# Fitting an antibody to a charged site on a DUF5615 protein

The site on this bacterial DUF5615 domain-containing protein posed two chemical problems at once. A largely nonpolar helical patch lay beside strands and loops rich in arginine and lysine. Covering nonpolar surface usually pays, whereas burying a charge costs energy unless the binder replaces the water it displaces with suitable partners.

Target sequence: MKILLDMNLSPSWVSTLRDGGHQATHWSSVGDASAPDTEIMQWARDHEHVVFTHDLDYGALLYATNASAPSVIQIRGEELRPQFIGDLVMSAIRKASVDLLAGALVTIDPHKMRISTLPLGRKG

Starting antibody Fv: VH: EVQLVQSGAEVKKPGSSVKVSCKASGGIFSKYAFSWVRQAPGQGLEWMGVIIPILGKTDYAQKFQGRVTITADESTSTAYMELSSLRSEDTAVYYCARAVDFMEPETILYWGQGTLVTVSS VL: NFMLTQPHSVSESPGKTVTISCTRSSGSIGSDYVQWYQQRPGSAPTTVIYRDDERMSGVPDRFSGSIDSSSNSASLTISGLKTEDEADYYCQSSEFSKGIIVFGGGTKLTVL

The predicted pose of the binder on its target:
Amino acid sequence: MKILLDMNLSPSWVSTLRDGGHQATHWSSVGDASAPDTEIMQWARDHEHVVFTHDLDYGALLYATNASAPSVIQIRGEELRPQFIGDLVMSAIRKASVDLLAGALVTIDPHKMRISTLPLGRKG
Amino acid sequence: EVQLVQSGAEVKKPGSSVKVSCKASGGIFSKYAFSWVRQAPGQGLEWMGVIIPILGKTDYAQKFQGRVTITADESTSTAYMELSSLRSEDTAVYYCARAVDFMEPETILYWGQGTLVTVSS
Amino acid sequence: NFMLTQPHSVSESPGKTVTISCTRSSGSIGSDYVQWYQQRPGSAPTTVIYRDDERMSGVPDRFSGSIDSSSNSASLTISGLKTEDEADYYCQSSEFSKGIIVFGGGTKLTVL
Repeated sequence: MKILLDMNLSPSWVSTLRDGGHQATHWSSVGDASAPDTEIMQWARDHEHVVFTHDLDYGALLYATNASAPSVIQIRGEELRPQFIGDLVMSAIRKASVDLLAGALVTIDPHKMRISTLPLGRKG
Repeated sequence: EVQLVQSGAEVKKPGSSVKVSCKASGGIFSKYAFSWVRQAPGQGLEWMGVIIPILGKTDYAQKFQGRVTITADESTSTAYMELSSLRSEDTAVYYCARAVDFMEPETILYWGQGTLVTVSS
Repeated sequence: NFMLTQPHSVSESPGKTVTISCTRSSGSIGSDYVQWYQQRPGSAPTTVIYRDDERMSGVPDRFSGSIDSSSNSASLTISGLKTEDEADYYCQSSEFSKGIIVFGGGTKLTVL
């Protein structure tokens, strides 16, 4: 799976995800560190990447734009380092792989994983 | 500091409506979900509905569908609950409550002080 | 929809441990988060436990939450009971796919 990491996660995730059999890229190697979330999301759409983030704003943008892509993996919690939550994240990606390839928002914390199919839908 | 400050107590006649306000501070208003929960005298907590402003989404408990309207004003960081066709059994304390964020509306972390609504003839 | 069932009342002596149960009638207790609220007489509820077992800021570590999948229930455990713990306690869960929130009936804790 092609995974793009947002600036709010450590670049050390790249080696962890690659060891798990995924193609991983950190945004710091792609574009400006101050790039808006909309630019990061557009790049992920154009290059067929799943966004991996801690930032809630990606979920809000998916809802507001009624988008079918990119898929987003969102970590919820205080521990973000791959040596502590790497196995949790790898398990979640494996369980949600079909949904992530089809378009989904997947939220992960130590207790639960939640899958919301894209588009999220907006009453307007 | 998170605060939810509700409007004052009200006395209403049967058949009328009431609109309770909940002004929120602490964080970006649109990034949260706001529930309304009531408690009749000597009774438990009863969920009425939720608004998620950033999503433009509301959900209501079946019991209140058709009588309750929950709205929000992002410019004033205020949520509102309006209950119509009031009956004496609607006498209760009405609470607003804020969830952890808009993606977990069920995870209520903060409560307003409550607003007593008394319905009597 | 589902119901959350709590004992109507529990009592225990200061310094002891009490457990308040919260049993889900249908669907798995583990499918959605469970919250616990404390309400003292005349006061608004306050959150003590969220996301099954996380303590709210300022809540003593003698308060803990747990899930038991085999009994389809959640529990609030309060150790080292103090008289100030005397309150009503509500569990709450949800059905995320349907956007509904459900409260338990409440448990009156008396500290004797």

All structures and binding outcomes here were computed, not measured. Antibody residues carry H: or L: for the heavy or light chain and are numbered sequentially along each; target residues have no prefix. Each variant was built on and compared with the template, the best design up to that point.

## H:Gly56Tyr, L:Asp32Tyr and L:Tyr33Thr

In CDR-L1, L:Tyr33 hydrogen-bonded to Asp109 and lay against Lys112 and Arg114, which L:Asp32 only grazed. H:Gly56 in CDR-H2 had no consistent partner. By prediction, the three changes appeared to compromise binding severely, and the template was kept.

No reliable bound structure emerged. Threonine probably lacked the reach and flat surface of tyrosine, although the other changes may have shared the blame.

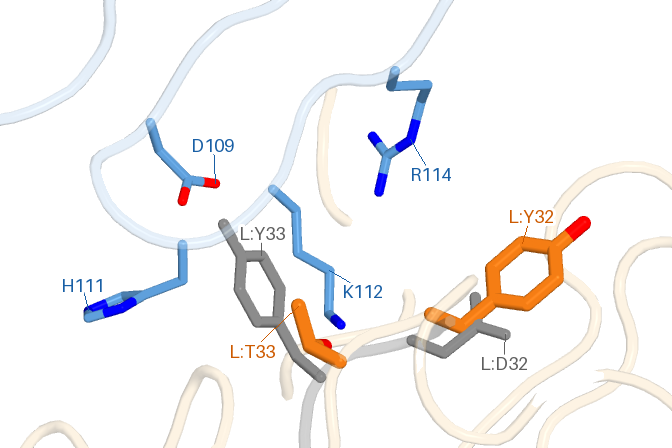
L:Tyr33Thr and L:Asp32Tyr near Asp109, His111, Lys112 and Arg114, with old side chains gray, new ones orange and target residues blue. These views use one predicted model apiece and draw its polar contacts as dashes; the description keeps to bonds found in a majority of the models.

## H:Glu104Ser, H:Glu106Ser and L:Asp32Asn

Two CDR-H3 glutamates formed salt bridges, H:Glu104 with Arg76 and H:Glu106 with Arg114, though the former also sat near the like-charged Asp109. L:Asp32 lay at the fringe of Lys112 and Arg114. This variant was flagged as probably far looser than the template in the modelling, and was dropped.

Its placement on the target was uncertain. Removing three negative charges plausibly spoiled the match to this basic surface, outweighing any relief of repulsion from Asp109.

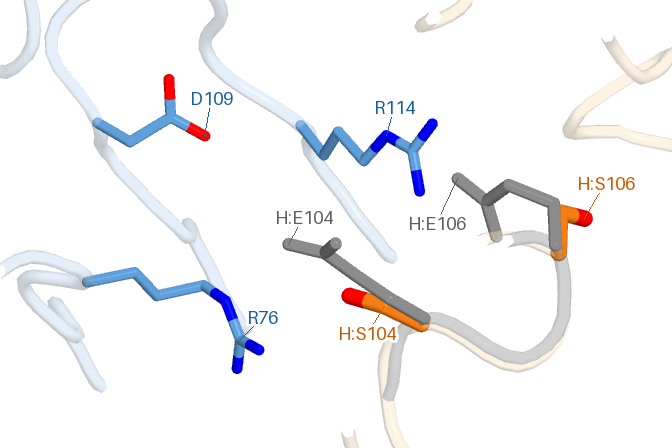
H:Glu104Ser and H:Glu106Ser laid onto the template's pose, with Arg76, Asp109 and Arg114.

## H:Asp101Gln and L:Ser31Val

H:Asp101 in CDR-H3 rested on Leu56 and formed a salt bridge with Arg76, while L:Ser31 in CDR-L1 made no lasting contact. Carrying both changes, the antibody was impaired in predicted binding, so the template stood.

The new contacts could not be established. Glutamine can hydrogen-bond to arginine but has no charge, which made the lost ion pair the likelier cause.

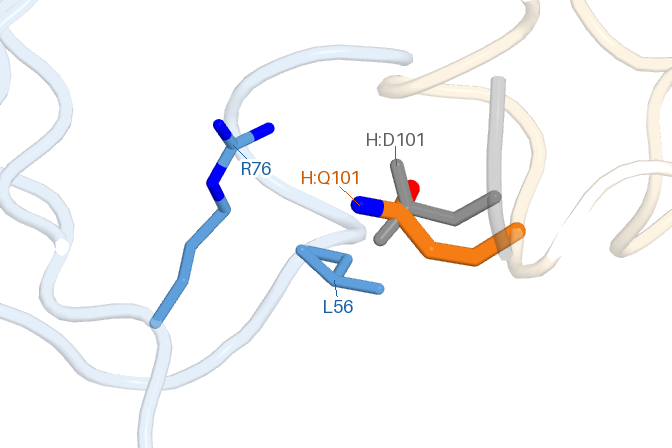
H:Asp101Gln beside Leu56 and Arg76.

## H:Asp101Val and L:Phe96Asn

Valine replaced the aspartate that met Leu56 and Arg76, and asparagine replaced the CDR-L3 ring that leaned on Arg114. The computed direction for binding was steeply downward, and neither change was kept.

The model settled on no trustworthy arrangement. Valine might have suited Leu56, but it could not pair with Arg76, and asparagine offered Arg114 no aromatic face. Either loss could have mattered.

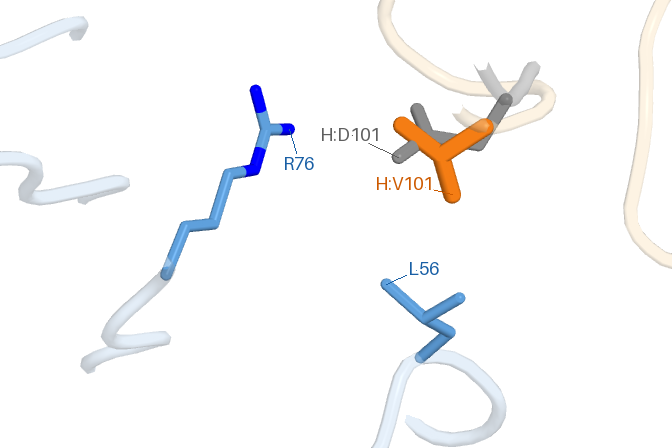
H:Asp101Val beside Leu56 and Arg76.

## H:Asp101Lys

This single change reversed the charge of the residue that touched Leu56 and paired with Arg76. According to the calculation, it appeared to compromise binding greatly, and aspartate stayed.

No dependable complex was obtained, but the effect belonged to this position alone. Lysine presumably turned attraction to Arg76 into repulsion and needed more room as well.

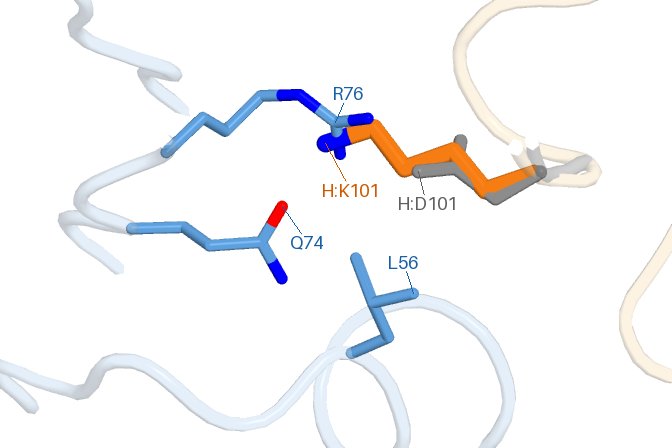
H:Asp101Lys laid onto the template's pose, with Leu56, Gln74 and Arg76.

## H:Glu106Trp and L:Tyr33Trp

Both original residues engaged Arg114, the glutamate by charge and the tyrosine by packing; the tyrosine also met Asp109 and Lys112. The prediction flagged the pair as probably much looser than the template, which was retained.

Where the tryptophans would sit remained unresolved. Two bulky rings may have crowded Arg114 while giving up a salt bridge and the hydroxyl directed at Asp109.

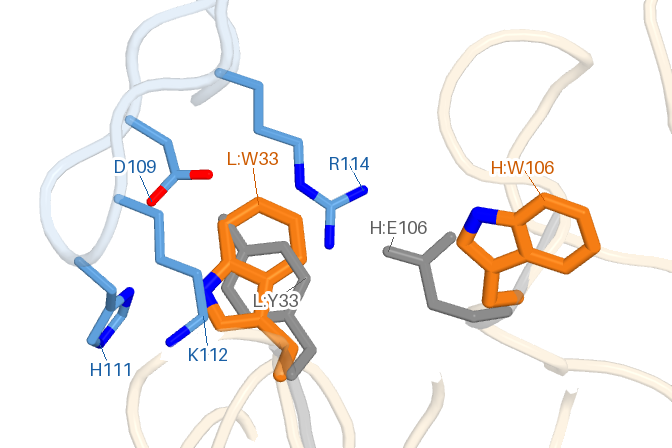
L:Tyr33Trp and H:Glu106Trp laid onto the template's pose, with Asp109, His111, Lys112 and Arg114.

## H:Gly56Asp, H:Phe102Pro and L:Tyr33Phe

H:Phe102 in CDR-H3 covered the helical residues Leu56 and Ala60, L:Tyr33 bonded to Asp109, and H:Gly56 had no regular contact. With these changes, the antibody was impaired in modelled binding and was set aside.

Its bound geometry was too uncertain to read. Proline removed a large nonpolar ring and constrained the loop, while phenylalanine lacked the hydroxyl for Asp109. Both were plausible costs, but the three changes could not be separated.

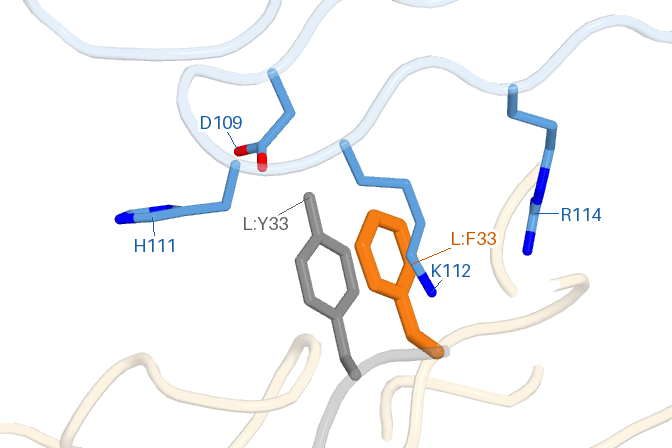
L:Tyr33Phe near Asp109, His111, Lys112 and Arg114.

## H:Leu55Tyr, H:Asp101Trp and L:Phe96Ser

H:Leu55 in CDR-H2 lay against Tyr63, H:Asp101 against Leu56 and Arg76, and L:Phe96 against Arg114. Expected binding moved sharply downward, leaving the starting design as the template.

There was no credible pose to inspect. Loss of the H:Asp101 charge again fitted the result, though added bulk or the missing ring beside Arg114 could also have contributed.

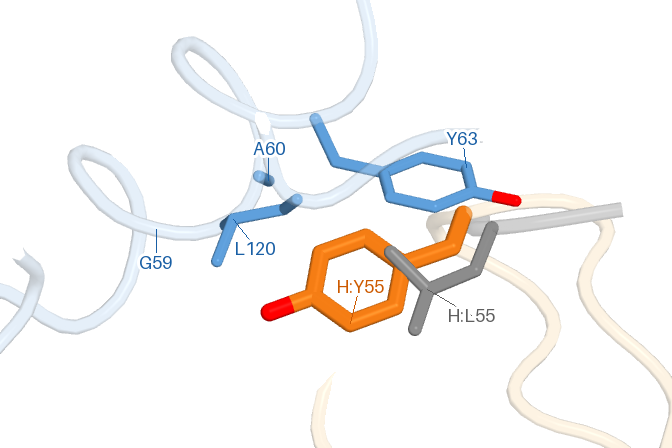
H:Leu55Tyr near Gly59, Ala60, Tyr63 and Leu120.

## H:Leu55Pro

Here only the leucine touching Tyr63 was replaced. In the prediction, H:Leu55Pro appeared to boost binding, and the variant became the template.

Proline kept the Tyr63 contact, and H:Ile52 and H:Phe102 now reached that ring too. H:Met103 met Gln74, while L:Glu54 left His111. A more compact residue may have let the heavy-chain loops settle closer around the helix.

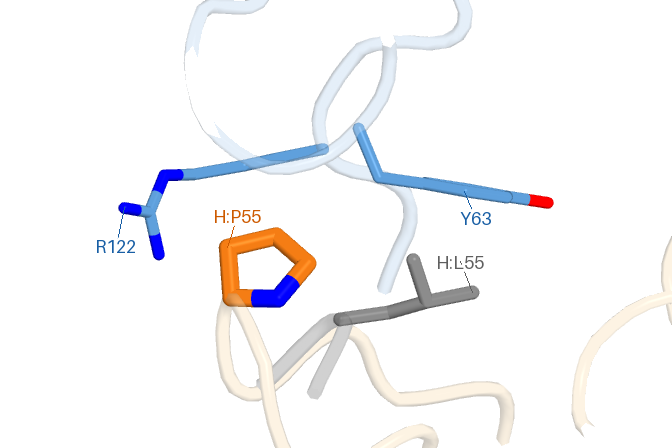
H:Leu55Pro with Tyr63 and Arg122.

## H:Lys31Tyr

H:Lys31 in CDR-H1 formed a salt bridge with Asp57 on the helical patch. The tyrosine variant was flagged as probably tighter in computed binding, and it was carried forward.

Tyrosine hydrogen-bonded to Asp57 and also lay against Leu56. Elsewhere, L:Tyr33 gained packing with Asp109, and H:Glu104 lost packing with Arg76. An exposed salt bridge is often worth little in water, so a residue serving both the acid and its nonpolar neighbor was plausibly the better fit.

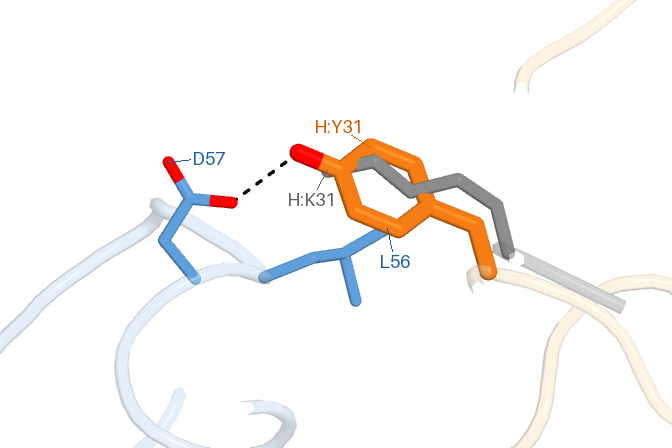
H:Lys31Tyr beside Leu56 and Asp57.

## H:Pro55Ala and L:Arg51Lys

H:Pro55 touched Tyr63, and L:Arg51 in CDR-L2 held a positive charge close to Arg76. Carrying alanine and lysine, the antibody was improved in predicted binding and replaced the template.

Alanine still met Tyr63, and lysine remained near Arg76. H:Tyr31 picked up Ala60, H:Ile54 shifted from Ala64 to Ala60, and H:Met103 reached Arg76. The smaller side chains may have allowed their neighbors to pack better, but neither change was tested alone.

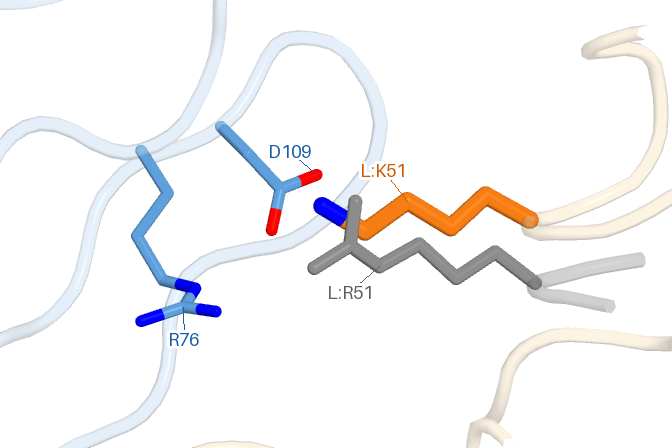
L:Arg51Lys near Arg76 and Asp109.

## H:Gly56Trp

In this template, H:Gly56 just brushed Arg122 in a target loop. With tryptophan there, predicted binding moved in no clear direction, so glycine stayed.

The new ring rested on Arg122, while L:Tyr33 lost contact with His111. The two effects may have cancelled, or packing against a possibly mobile tail may have been worth little.

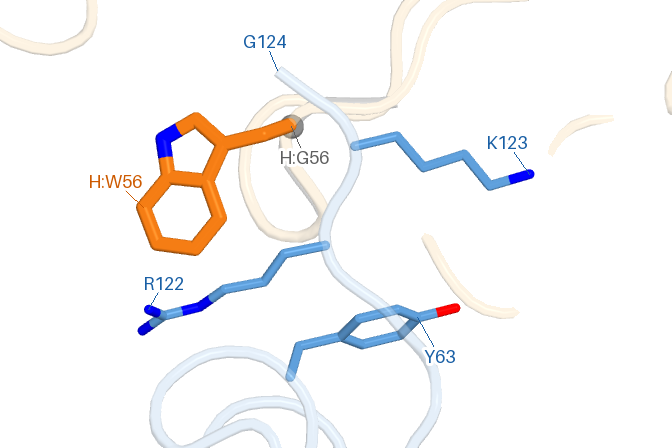
H:Gly56Trp with Tyr63, Arg122, Lys123 and Gly124.

## H:Phe102Met

H:Phe102 by now spanned Leu56, Gly59, Ala60 and Tyr63. As modelled, methionine appeared to compromise binding and was not adopted.

It touched the same residues. H:Ile52 gained Tyr63, H:Ile54 gained Ala64, H:Met103 traded Arg76 for Gly59, and L:Tyr33 lost His111. These contacts did not explain the decline; perhaps a rigid ring filled the patch better than a flexible chain.

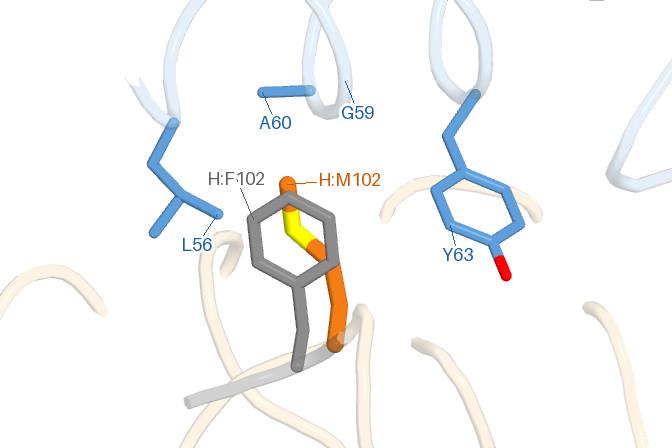
H:Phe102Met against Leu56, Gly59, Ala60 and Tyr63.

## H:Val100Leu, H:Met103Leu and L:Asp52Gln

In CDR-H3, H:Val100 skimmed Arg76, and H:Met103 lay among Leu56, Gln74, Arg76 and Leu105. L:Asp52 in CDR-L2 formed a salt bridge with Lys112. The calculation flagged this variant as probably tighter than the template, and all three changes were kept.

H:Leu100 remained marginal, H:Leu103 exchanged Leu105 for Thr107, and L:Gln52 gave up the salt bridge to rest on His111. Backbone hydrogen bonds appeared between H:Ala55 and Lys123 and between L:Ser31 and Lys112, while L:Tyr33 traded His111 for Arg114. A small reseating may have repaid the lost ion pair, though no single change could be credited.

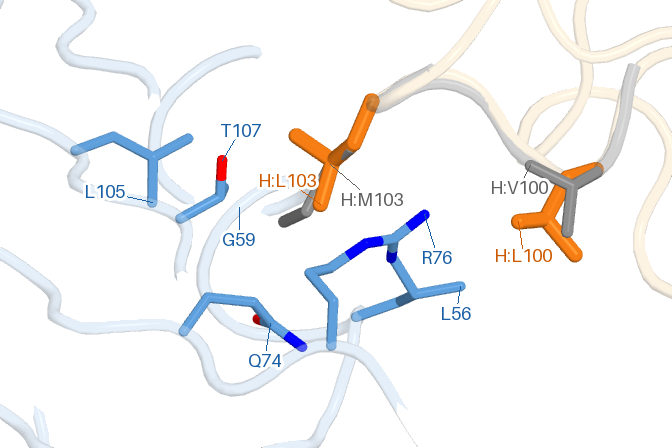
H:Met103Leu and H:Val100Leu with Leu56, Gly59, Gln74, Arg76, Leu105 and Thr107.

## The resulting antibody

That variant was the best overall, with a confidently modelled interface and far better predicted binding than the start. It carried H:Lys31Tyr, H:Leu55Ala, H:Val100Leu, H:Met103Leu, L:Arg51Lys and L:Asp52Gln.

Final sequence: VH: EVQLVQSGAEVKKPGSSVKVSCKASGGIFSYYAFSWVRQAPGQGLEWMGVIIPIAGKTDYAQKFQGRVTITADESTSTAYMELSSLRSEDTAVYYCARALDFLEPETILYWGQGTLVTVSS VL: NFMLTQPHSVSESPGKTVTISCTRSSGSIGSDYVQWYQQRPGSAPTTVIYKQDERMSGVPDRFSGSIDSSSNSASLTISGLKTEDEADYYCQSSEFSKGIIVFGGGTKLTVL

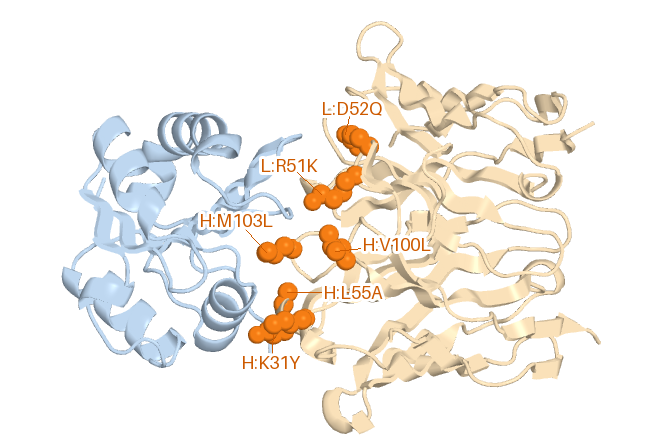
The final complex, with the target pale blue, the antibody pale orange and side chains that differ from the start as orange spheres.

## What this target wanted from a binder

Over the helical patch, the predictions favored aromatic rings with compact neighbors: H:Phe102 across the nonpolar surface, H:Tyr31 serving both Leu56 and Asp57, and a small residue such as H:Ala55 against Tyr63. Nonpolar H:Leu103 extended this packing onto the strands.

Over the basic surface, they favored acids, most clearly H:Asp101 facing Arg76. Support for H:Glu104 at Arg76, H:Glu106 and aromatic L:Phe96 at Arg114, and L:Tyr33 with its hydroxyl at Asp109 came from modelled contacts and combined changes, and was less certain.

The predictions argued against stripping or reversing the acids that faced Arg76 and Arg114, and against giving up the H:Phe102 ring, while extra bulk at H:Gly56 bought nothing. The salt bridges to Asp57 and Lys112 appeared replaceable when packing and hydrogen bonds took their place.